# Tuning a minibinder against a ComFB family protein

The target is a late competence development protein of the ComFB family, from Eubacteriales. The binder is a helical miniprotein of 91 residues.

Target sequence: MQLKNYMEEVVASVIKRVLKDANCCTCEKCINDVTAIALNNLPPRYIVTEEGELYLKFREIQQQYEVDAIAAILRAAEIVKKNPRHA

Starting binder: ESFLELARRYYRKYRNAFDKAFDRFLKKAKERGVEDAEAIALIAAFNLAIELDKLGLSDDMAERVINALSDETFDEFVEQALEILEELEEE

Backbone model:
């Protein structure tokens, strides 16, 4: 039985696409900075994985998590762009 | 607050985002061959507008979120709208 924050997976799945659309640097350092800010502004979604049926039911609510994650990433990207570590 | 007043308020706040999302939802509903494609698209767009408002987004930021949403997520909103309509018809 493992405990994990599902929002980490959601953010990771969309981060590169969202940063490219926002004209934000996609280097590892910037991805980490944006990811940390976004996750700190998202309610955690801790889950315990047991069986495949739980995975199927969990997928029915994923659409809301993607909307939330993208909004948090866009807000985080604006912060990183205003305070670029590369300039 | 009545449903109509709420819907008018969301449309006024998110005019550009709503129009863009509705067009994409309408296309997906028509691809499924449903008779009520426009109603499905309206339900999906209204549900999305509610989520965007809960996040406190401006119309500009809401449009950017919509632009970044995966095609799978748009499909899921259409599926949700279909379930809502079918429950109302009880068939």
């Amino acid at each position: 039985m493992q405990l994990k924050n599902y929002m980490e997976e959601v953010v990771a799945s969309v981060i590169k696409r969202v940063l490219k659309d926002a004209n934000c640097c996609t280097c590892e350092k910037c991805i980490n900075d944006v990811t940390a800010i976004a996750l700190n502004n998202l309610p955690p979604r801790y889950i315990v994985t047991e069986e495949g049926e739980l995975y199927l039911k969990f997928r029915e609510i994923q659409q809301q998590y993607e909307v939330d994650a993208i909004a948090a990433i866009l807000r985080a990207a604006e912060i990183v762009k205003k305070n670029p570590r590369h300039a | 607050e009545s449903f109509l007043e709420l819907a008018r308020r969301y449309y006024r706040k998110y005019r550009n985002a709503f129009d863009k999302a509705f067009d994409r939802f309408l296309k997906k509903a028509k691809e499924r061959g449903v008779e009520d494609a426009e109603a499905i698209a309206l339900i999906a767009a209204f549900n999305l507008a509610i989520e965007l408002d809960k996040l406190g987004l401006s119309d500009d930021m809401a449009e950017r979120v919509i632009n970044a949403l995966s095609d799978e997520t748009f499909d899921e909103f259409v599926e949700q709208a279909l379930e809502i309509l079918e429950e109302l018809e009880e068939e």

The site centres on the target's helical stretch from Gln63 to Arg75. Its Val67, Ile70, Ala71 and Leu74 form a hydrophobic strip bordered by polar and charged side chains, with Arg17 on a neighbouring helix. The starting binder covers this surface with its second, third and fourth helices and their connecting loops.

All structures and outcomes here are computed predictions, not laboratory measurements. Each step makes substitutions in the current lead, initially the starting binder, and is judged against it.

## Step 1: Glu51 to Arg, Ala68 to Leu

With Glu51 changed to Arg and Ala68 to Leu, the modelled interface improves, and this variant becomes the current lead. Glu51, on the binder's second helix, sat near the target's like-charged Asp68. Arginine turns that repulsion into a salt bridge and still rests against the target's Gln64.

On the third helix, Leu68 keeps alanine's backbone hydrogen bond to the target's Arg17 and extends its packing from Ile70 to Arg17, Val18, Asp21 and Leu74. The binder's Arg64 loses a salt bridge to the target's Glu78. Either substitution could account for the gain.

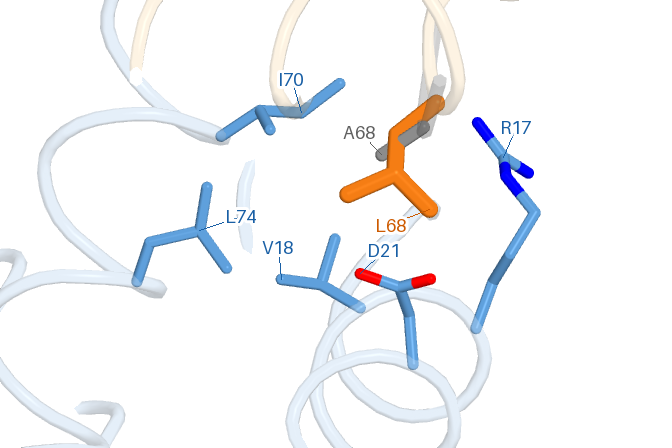
Ala68 to Leu beside the target's Arg17, Val18, Asp21, Ile70 and Leu74, with the old side chain gray, the new one orange and target residues blue. Only one of the repeated predictions is pictured each time, with dashes for its possible hydrogen bonds; some don't hold up in repeat predictions, and the text doesn't count them.

## Step 2: Leu52 to Ala, Val65 to Leu

Leu52 becomes Ala and Val65 becomes Leu, and the modelled interface deteriorates, so neither is kept. Leu65, on the third helix, covers the same target residues as valine did: Val67, Ile70 and Ala71. Ala52 gives up a faint contact with the target's Val67, which the binder's Leu55 also stops touching. Shifting bulk between these positions may loosen the fit over the strip.

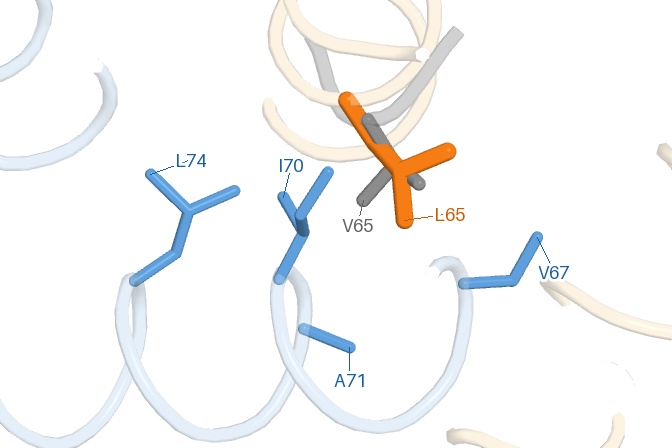
Val65 to Leu with the target's Val67, Ile70, Ala71 and Leu74.

## Step 3: Lys28 to Arg, Glu76 to Gly

The modelled interface improves when Lys28 goes to Arg and Glu76 to Gly, and both join the current lead. Position 28, on the first helix, has no lasting contact with the target. Glu76, on the fourth, lay against the target's Gln63 and hydrogen-bonded to its backbone, whereas glycine only grazes it. The contacts offer no clear reason for the gain.

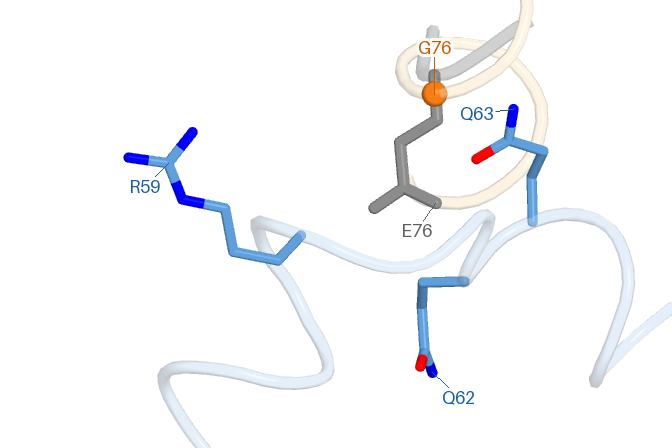
Glu76 to Gly near the target's Arg59, Gln62 and Gln63.

## Step 4: Ala39 to Glu, Thr73 to Ala, Glu91 to Gln

Changing Ala39 to Glu, Thr73 to Ala and Glu91 to Gln improves the modelled interface, and all three carry forward. Only position 73, on the fourth helix, meets the target. Alanine forfeits threonine's hydrogen bond to the target's Glu66 but stays against Gln63.

Meanwhile the binder's Gly76 gains a backbone hydrogen bond to that glutamine, and its Arg51 and Leu69 pick up the target's Val67 and Ile70, respectively. A smaller side chain may let the helix settle closer, though the distant substitutions could also contribute.

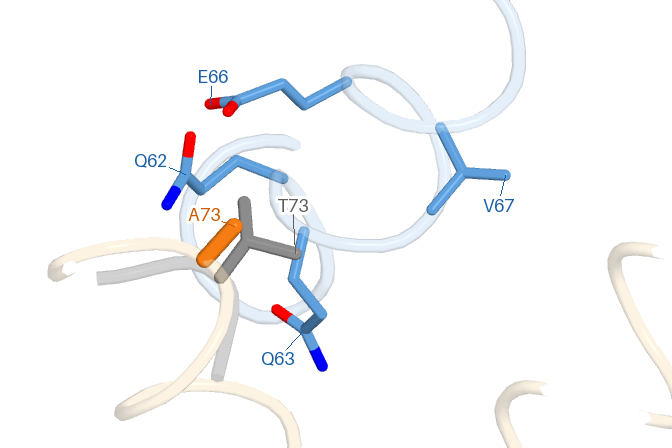
Thr73 to Ala with the target's Gln62, Gln63, Glu66 and Val67.

## Step 5: Ile40 to Val, Leu82 to Glu

Ile40 to Val with Leu82 to Glu leaves the modelled interface essentially unchanged, and the current lead stays. These positions, on the second and fourth helices, make no sustained target contact before or after, which fits the neutral result.

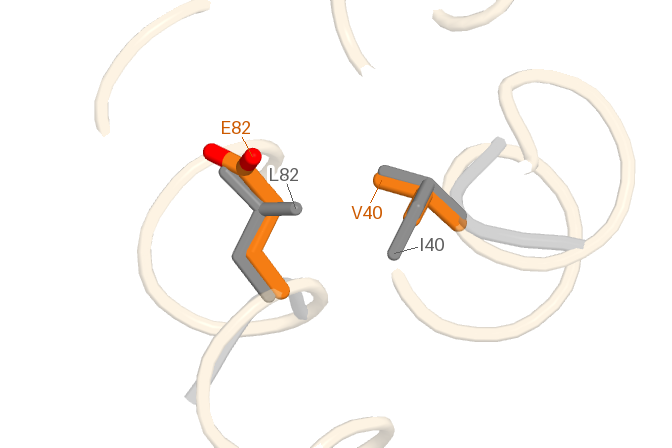
Ile40 to Val and Leu82 to Glu, with no target residue close enough to draw.

## Step 6: Leu57 to Phe, Gln80 to Ile

Replacing Leu57 with Phe and Gln80 with Ile makes the modelled interface deteriorate sharply, and the pair is dropped. In the loop after the second helix, Phe57 keeps leucine's contact with the target's Ala71 and adds Arg75, but the binder's Val65 loses Ala71. Ile80, like the glutamine, only brushes the target, and it cannot hydrogen-bond through its side chain.

Hydrogen bonds from the binder's Arg51 to the target's Gln64, and from its Gly76 to Gln63, also disappear. The ring may be wedging the surfaces apart.

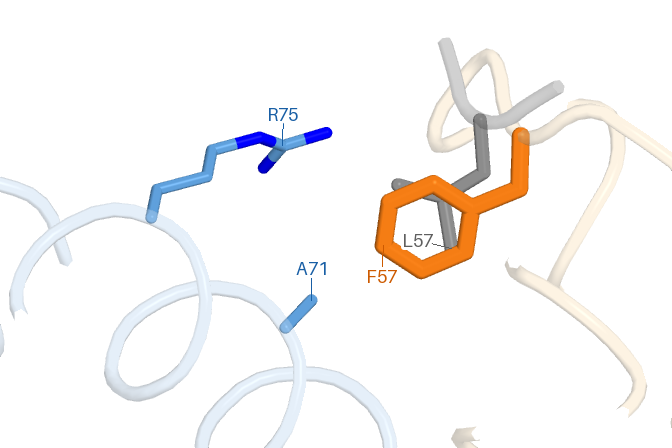
Leu57 to Phe beside the target's Ala71 and Arg75.

## Step 7: Phe3 to Ile, Leu6 to Lys, Ala37 to Pro, Asp60 to Ser

Phe3 goes to Ile, Leu6 to Lys, Ala37 to Pro and Asp60 to Ser. The modelled interface improves, making this the current lead. These positions, spread over the first three helices, all lack a stable target contact.

The binder's Leu52 now packs against the target's Val67, while its Leu69 leaves Ile70 and its Phe77 leaves Gln64. The benefit is presumably indirect, perhaps through the binder's own fold, and cannot be assigned to one substitution.

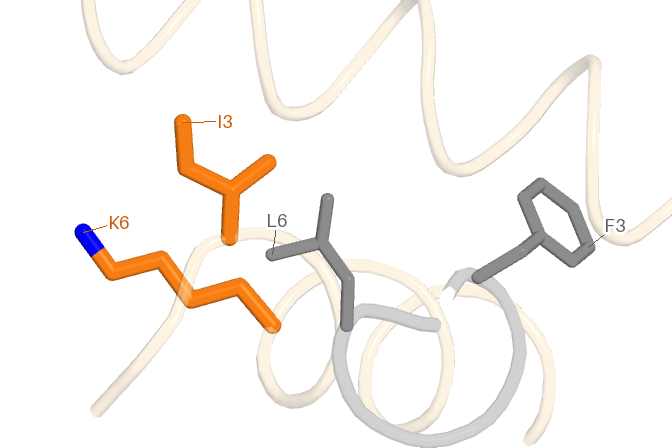
Phe3 to Ile and Leu6 to Lys, with the old binder laid onto the new pose and no target residue near enough to draw.

## Step 8: Arg51 to Ile, Ser70 to Arg

The modelled interface deteriorates with Arg51 to Ile and Ser70 to Arg, so the current lead stands. Ile51 retains packing on the target's Gln64 and Val67 but loses the hydrogen bond to Gln64 and the salt bridge to Asp68.

In the loop before the fourth helix, Arg70 replaces serine's side-chain hydrogen bond to the target's Glu66 with a salt bridge and reaches Ser13 and Val14. It also brings positive charge up against the target's Arg17. That repulsion and the lost bonds at 51 may both count.

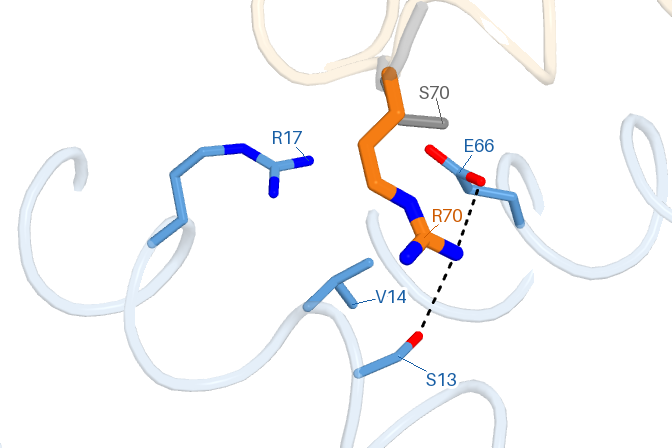
Ser70 to Arg among the target's Ser13, Val14, Arg17 and Glu66.

## Step 9: Leu48 to Tyr, Leu55 to Glu, Arg64 to Val, Phe77 to Leu

Together, Leu48 to Tyr, Leu55 to Glu, Arg64 to Val and Phe77 to Leu cause a steep deterioration in the modelled interface and are discarded. Leu55, on the second helix, covered the target's Val67 and Asp68. Glutamate pairs with the target's Arg75, but gives up that packing and sets a negative charge beside Asp68.

Val64 loses arginine's salt bridge to the target's Asp21. Leu77 scarcely reaches the target's Val67, where phenylalanine covered both it and Gln63. Tyr48 makes firmer contact with Val67, apparently too little to compensate.

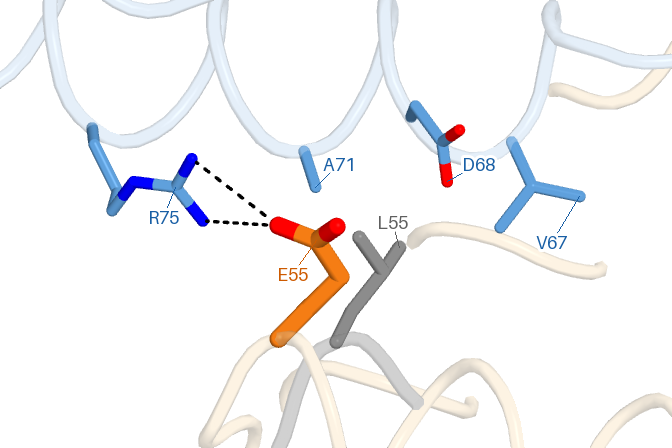
Leu55 to Glu with the target's Val67, Asp68, Ala71 and Arg75.

## Step 10: Arg51 to Gln, Leu68 to Asn

When Arg51 becomes Gln and Leu68 becomes Asn, the modelled interface deteriorates, and neither is retained. Gln51 hydrogen-bonds to the target's Asp68 and the backbone of Gln64, but has no charge for a salt bridge. Asn68 gains a hydrogen bond to the target's Asp21 while losing packing on Arg17 and Leu74.

The binder's Leu52 and Leu55 also come off the target's Val67. Neutral hydrogen bonds seem a poor exchange for the charge pair and hydrophobic cover.

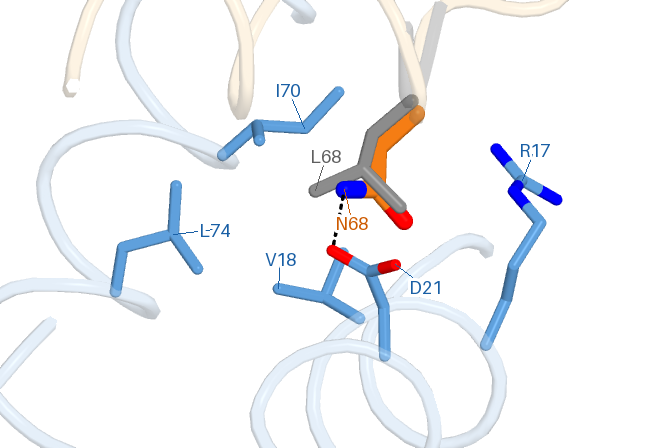
Leu68 to Asn with the target's Arg17, Val18, Asp21, Ile70 and Leu74.

## Step 11: Leu52 to Trp, Leu57 to Lys, Arg64 to Val

A variant with Leu52 to Trp, Leu57 to Lys and Arg64 to Val sees the modelled interface deteriorate markedly and is set aside. Trp52 touches only the target's Val67, as leucine did. Lys57 abandons the target's Ala71 and places a positive charge near its Arg75, a plausible penalty. Val64, on the third helix, keeps the target's Leu74 but cannot pair with Asp21.

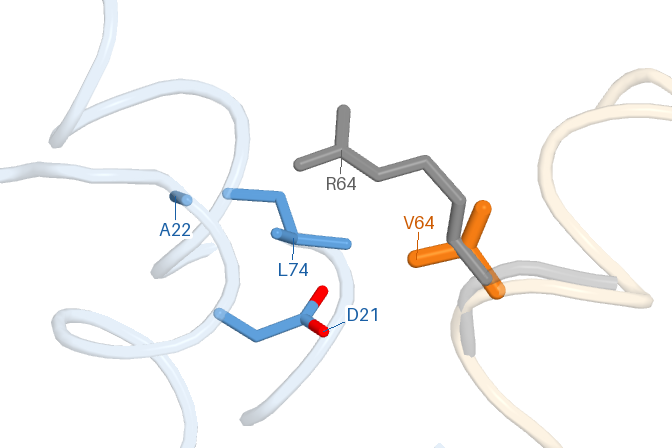
Arg64 to Val near the target's Asp21, Ala22 and Leu74.

## Step 12: Ala73 to Arg, Phe77 to Leu

Ala73 to Arg combined with Phe77 to Leu brings a large deterioration in the modelled interface, and the current lead is kept. Arg73 adds a salt bridge to the target's Glu66 and packing on Gln62. One turn along the fourth helix, however, Leu77 has no lasting target contact.

The binder's Arg51 and Gln80 lose their hydrogen bonds to the target's Gln64 and Gln63, respectively. A long side chain at 73 and a missing ring at 77 could both unseat this helix.

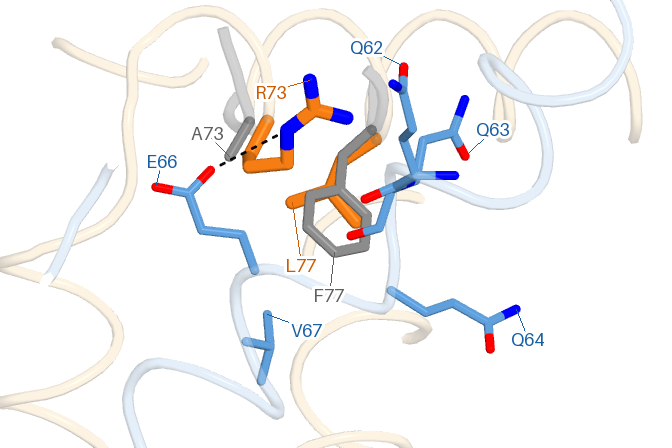
Ala73 to Arg and Phe77 to Leu with the target's Gln62, Gln63, Gln64, Glu66 and Val67.

## Step 13: Leu68 to Met, Phe77 to Leu

With Leu68 changed to Met and Phe77 to Leu, the modelled interface deteriorates, and the variant is dropped. Methionine preserves leucine's contacts apart from packing on the target's Arg17. Leu77 again fails to hold the target's Gln63 and Val67, making it the likelier cause. The decline is smaller than in step 12, so the accompanying substitution appears to matter too.

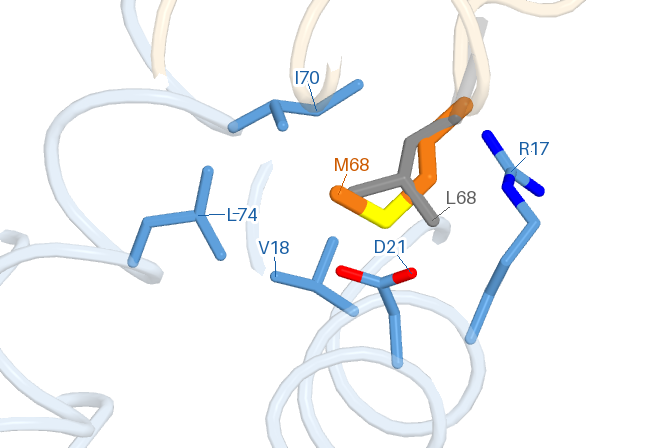
Leu68 to Met with the target's Arg17, Val18, Asp21, Ile70 and Leu74.

## Step 14: Arg51 to Thr, Arg64 to Val, Val65 to Phe, Phe77 to Asn

Here Arg51 goes to Thr, Arg64 to Val, Val65 to Phe and Phe77 to Asn, and the modelled interface deteriorates severely. None is kept. The binder cannot be placed reliably, so its new contacts are unknown. Chemically, the set removes the arginines that paired with the target's Asp68 and Asp21, takes a ring off its Val67, and puts a bulky one where valine met the strip.

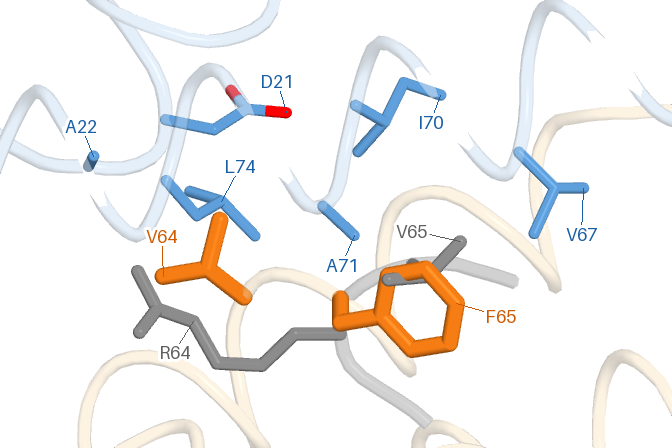
Val65 to Phe and Arg64 to Val, drawn with the target's Asp21, Ala22, Val67, Ile70, Ala71 and Leu74.

## Step 15: Arg64 to Met, Phe77 to Val

The modelled interface deteriorates greatly on changing Arg64 to Met and Phe77 to Val, leaving the current lead in place. Met64 packs against the target's Ala22 and Leu74 but loses the salt bridge to Asp21. Val77 appears too short to reach the target, and the binder's Gly76 and Gln80 both lose their hydrogen bonds to the target's Gln63. This suggests that the phenylalanine helps position its neighbours.

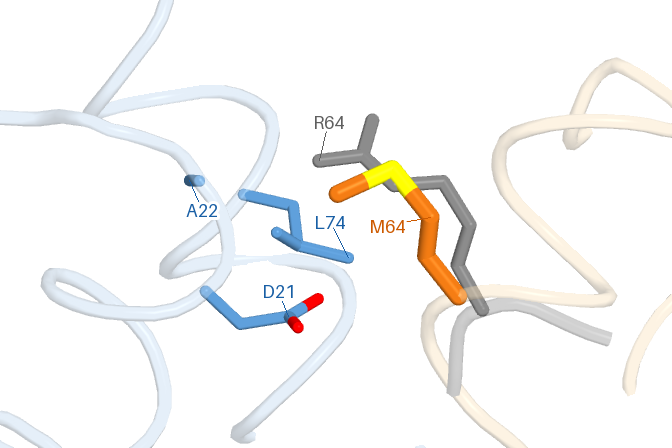
Arg64 to Met beside the target's Asp21, Ala22 and Leu74.

## Step 16: Leu48 to Phe, Arg51 to Tyr, Leu69 to Met, Phe77 to His

Leu48 to Phe, Arg51 to Tyr, Leu69 to Met and Phe77 to His make the modelled interface deteriorate sharply, and all are discarded. Phe48 packs against the target's Val67, and Tyr51 offers its Asp68 a hydrogen bond in place of the salt bridge. Met69, in a loop, loses the target's Glu66, and the more polar His77 only skims Gln63.

The binder's Leu52 and Leu55 both lose the target's Val67, perhaps displaced by the new rings on their helix.

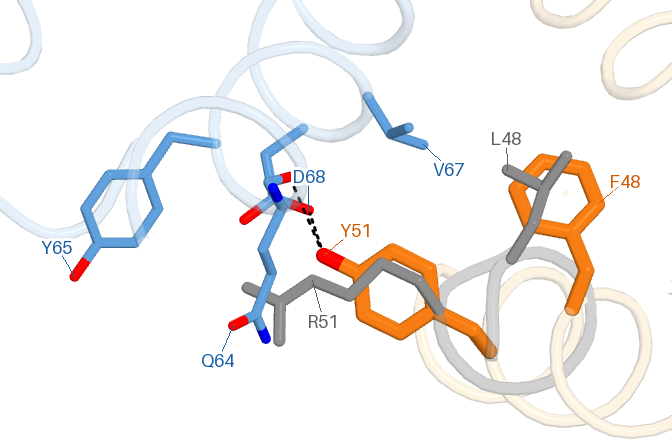
Arg51 to Tyr and Leu48 to Phe with the target's Gln64, Tyr65, Val67 and Asp68.

## Step 17: Arg51 to Lys, Leu55 to Val, Val65 to Phe

After Arg51 to Lys, Leu55 to Val and Val65 to Phe, the modelled interface deteriorates severely, and the current lead stays. No trustworthy arrangement of the complex emerges. Lysine preserves the charge at 51, and valine shortens a side chain that covered the target's Val67. Phe65 is the one substitution shared with step 14, the other unplaceable variant, which hints that the strip cannot accommodate a ring there.

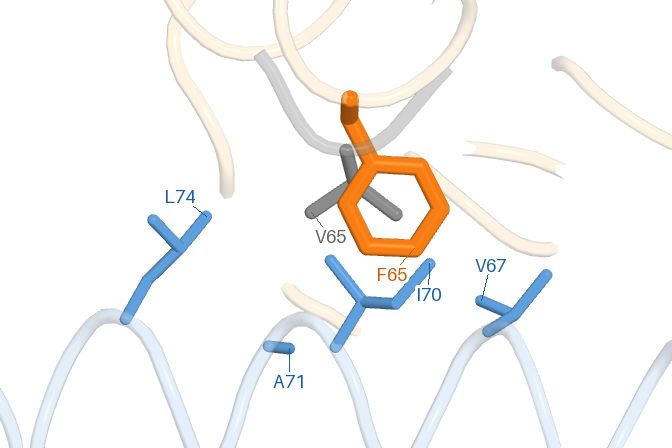
Val65 to Phe, drawn with the target's Val67, Ile70, Ala71 and Leu74.

## Step 18: Leu48 to Tyr, Val65 to Asn, Leu68 to Phe

Changing Leu48 to Tyr, Val65 to Asn and Leu68 to Phe leads to a major deterioration of the modelled interface, so these are not kept. Asn65 hydrogen-bonds to the backbone of the target's Val67 but loses Ala71, and burying an amide on this hydrophobic strip is probably costly. Phe68 no longer reaches the target's Leu74. Tyr48 packs against the target's Val67 while the binder's Leu52 leaves it, echoing step 16.

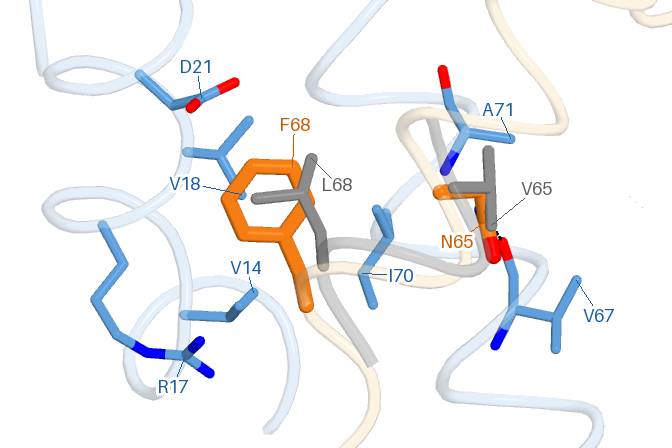
Leu68 to Phe and Val65 to Asn with the target's Val14, Arg17, Val18, Asp21, Val67, Ile70 and Ala71.

## Step 19: Met61 to Leu, Leu68 to Ala

Met61 to Leu with Leu68 to Ala leaves the modelled interface about level, and the current lead is retained. Leu61, on the third helix, takes over methionine's packing on the target's Leu74. Ala68 keeps the backbone hydrogen bond to the target's Arg17 but packs only against Ile70, and the binder's Arg64 loses its salt bridge to Asp21.

Unless Leu61 compensates, those lost contacts seem dispensable. That points to Arg51 as the likelier source of the gain in step 1.

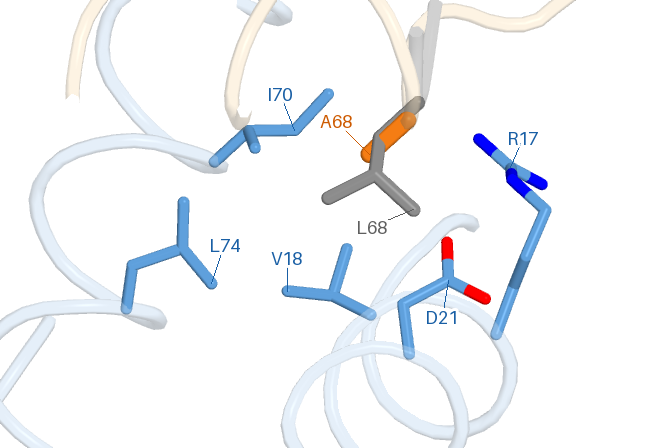
Leu68 to Ala with the target's Arg17, Val18, Asp21, Ile70 and Leu74.

## The best design and what the target favors

The best design is the one from step 7, carrying the substitutions of steps 1, 3, 4 and 7. Its modelled interface is greatly improved over the start and is confidently predicted.

Final binder: ESILEKARRYYRKYRNAFDKAFDRFLKRAKERGVEDPEEIALIAAFNLAIRLDKLGLSDSMAERVINLLSDEAFDGFVEQALEILEELEEQ

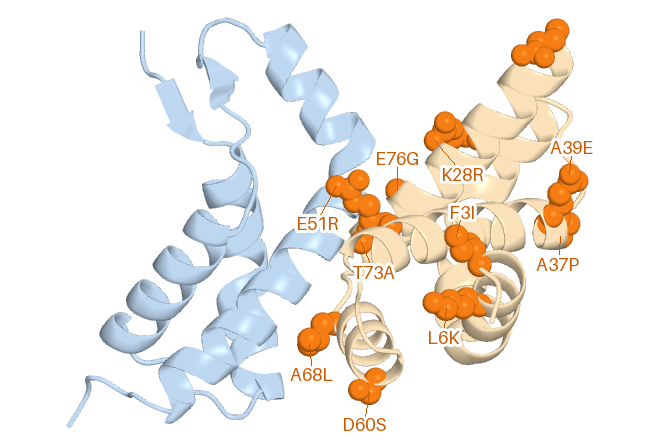
The whole final complex, with the target pale blue, the binder pale orange and side chains that differ from the start as orange spheres.

Because substitutions always came in groups, preferences at single positions are inferences. The predictions favor close hydrophobic cover of the target's Val67, Ile70, Ala71 and Leu74. On the binder, that means a compact valine at 65, leucines at 52, 55, 57 and 69, and methionine or leucine at 61. Phe77 belongs against the target's Gln63 and Val67, and every variant replacing it fares worse.

Around the strip, the predictions favor Arg51 paired with the target's Asp68, Ser70 hydrogen-bonded to its Glu66, and small residues at 73 and 76 beside its Gln63, with Gln80 bonding to that glutamine. Binder position 68 can be leucine or, alongside Leu61, alanine, and both keep the backbone bond to the target's Arg17. Arg64 is worth retaining against the target's Leu74, though its salt bridge looks optional.

The predictions disfavor added aromatic bulk at binder positions 48, 52, 57 and 65, polar side chains on the strip, and like charges beside the target's Asp68, Arg17 or Arg75. New salt bridges at the rim do not rescue variants that give up central packing.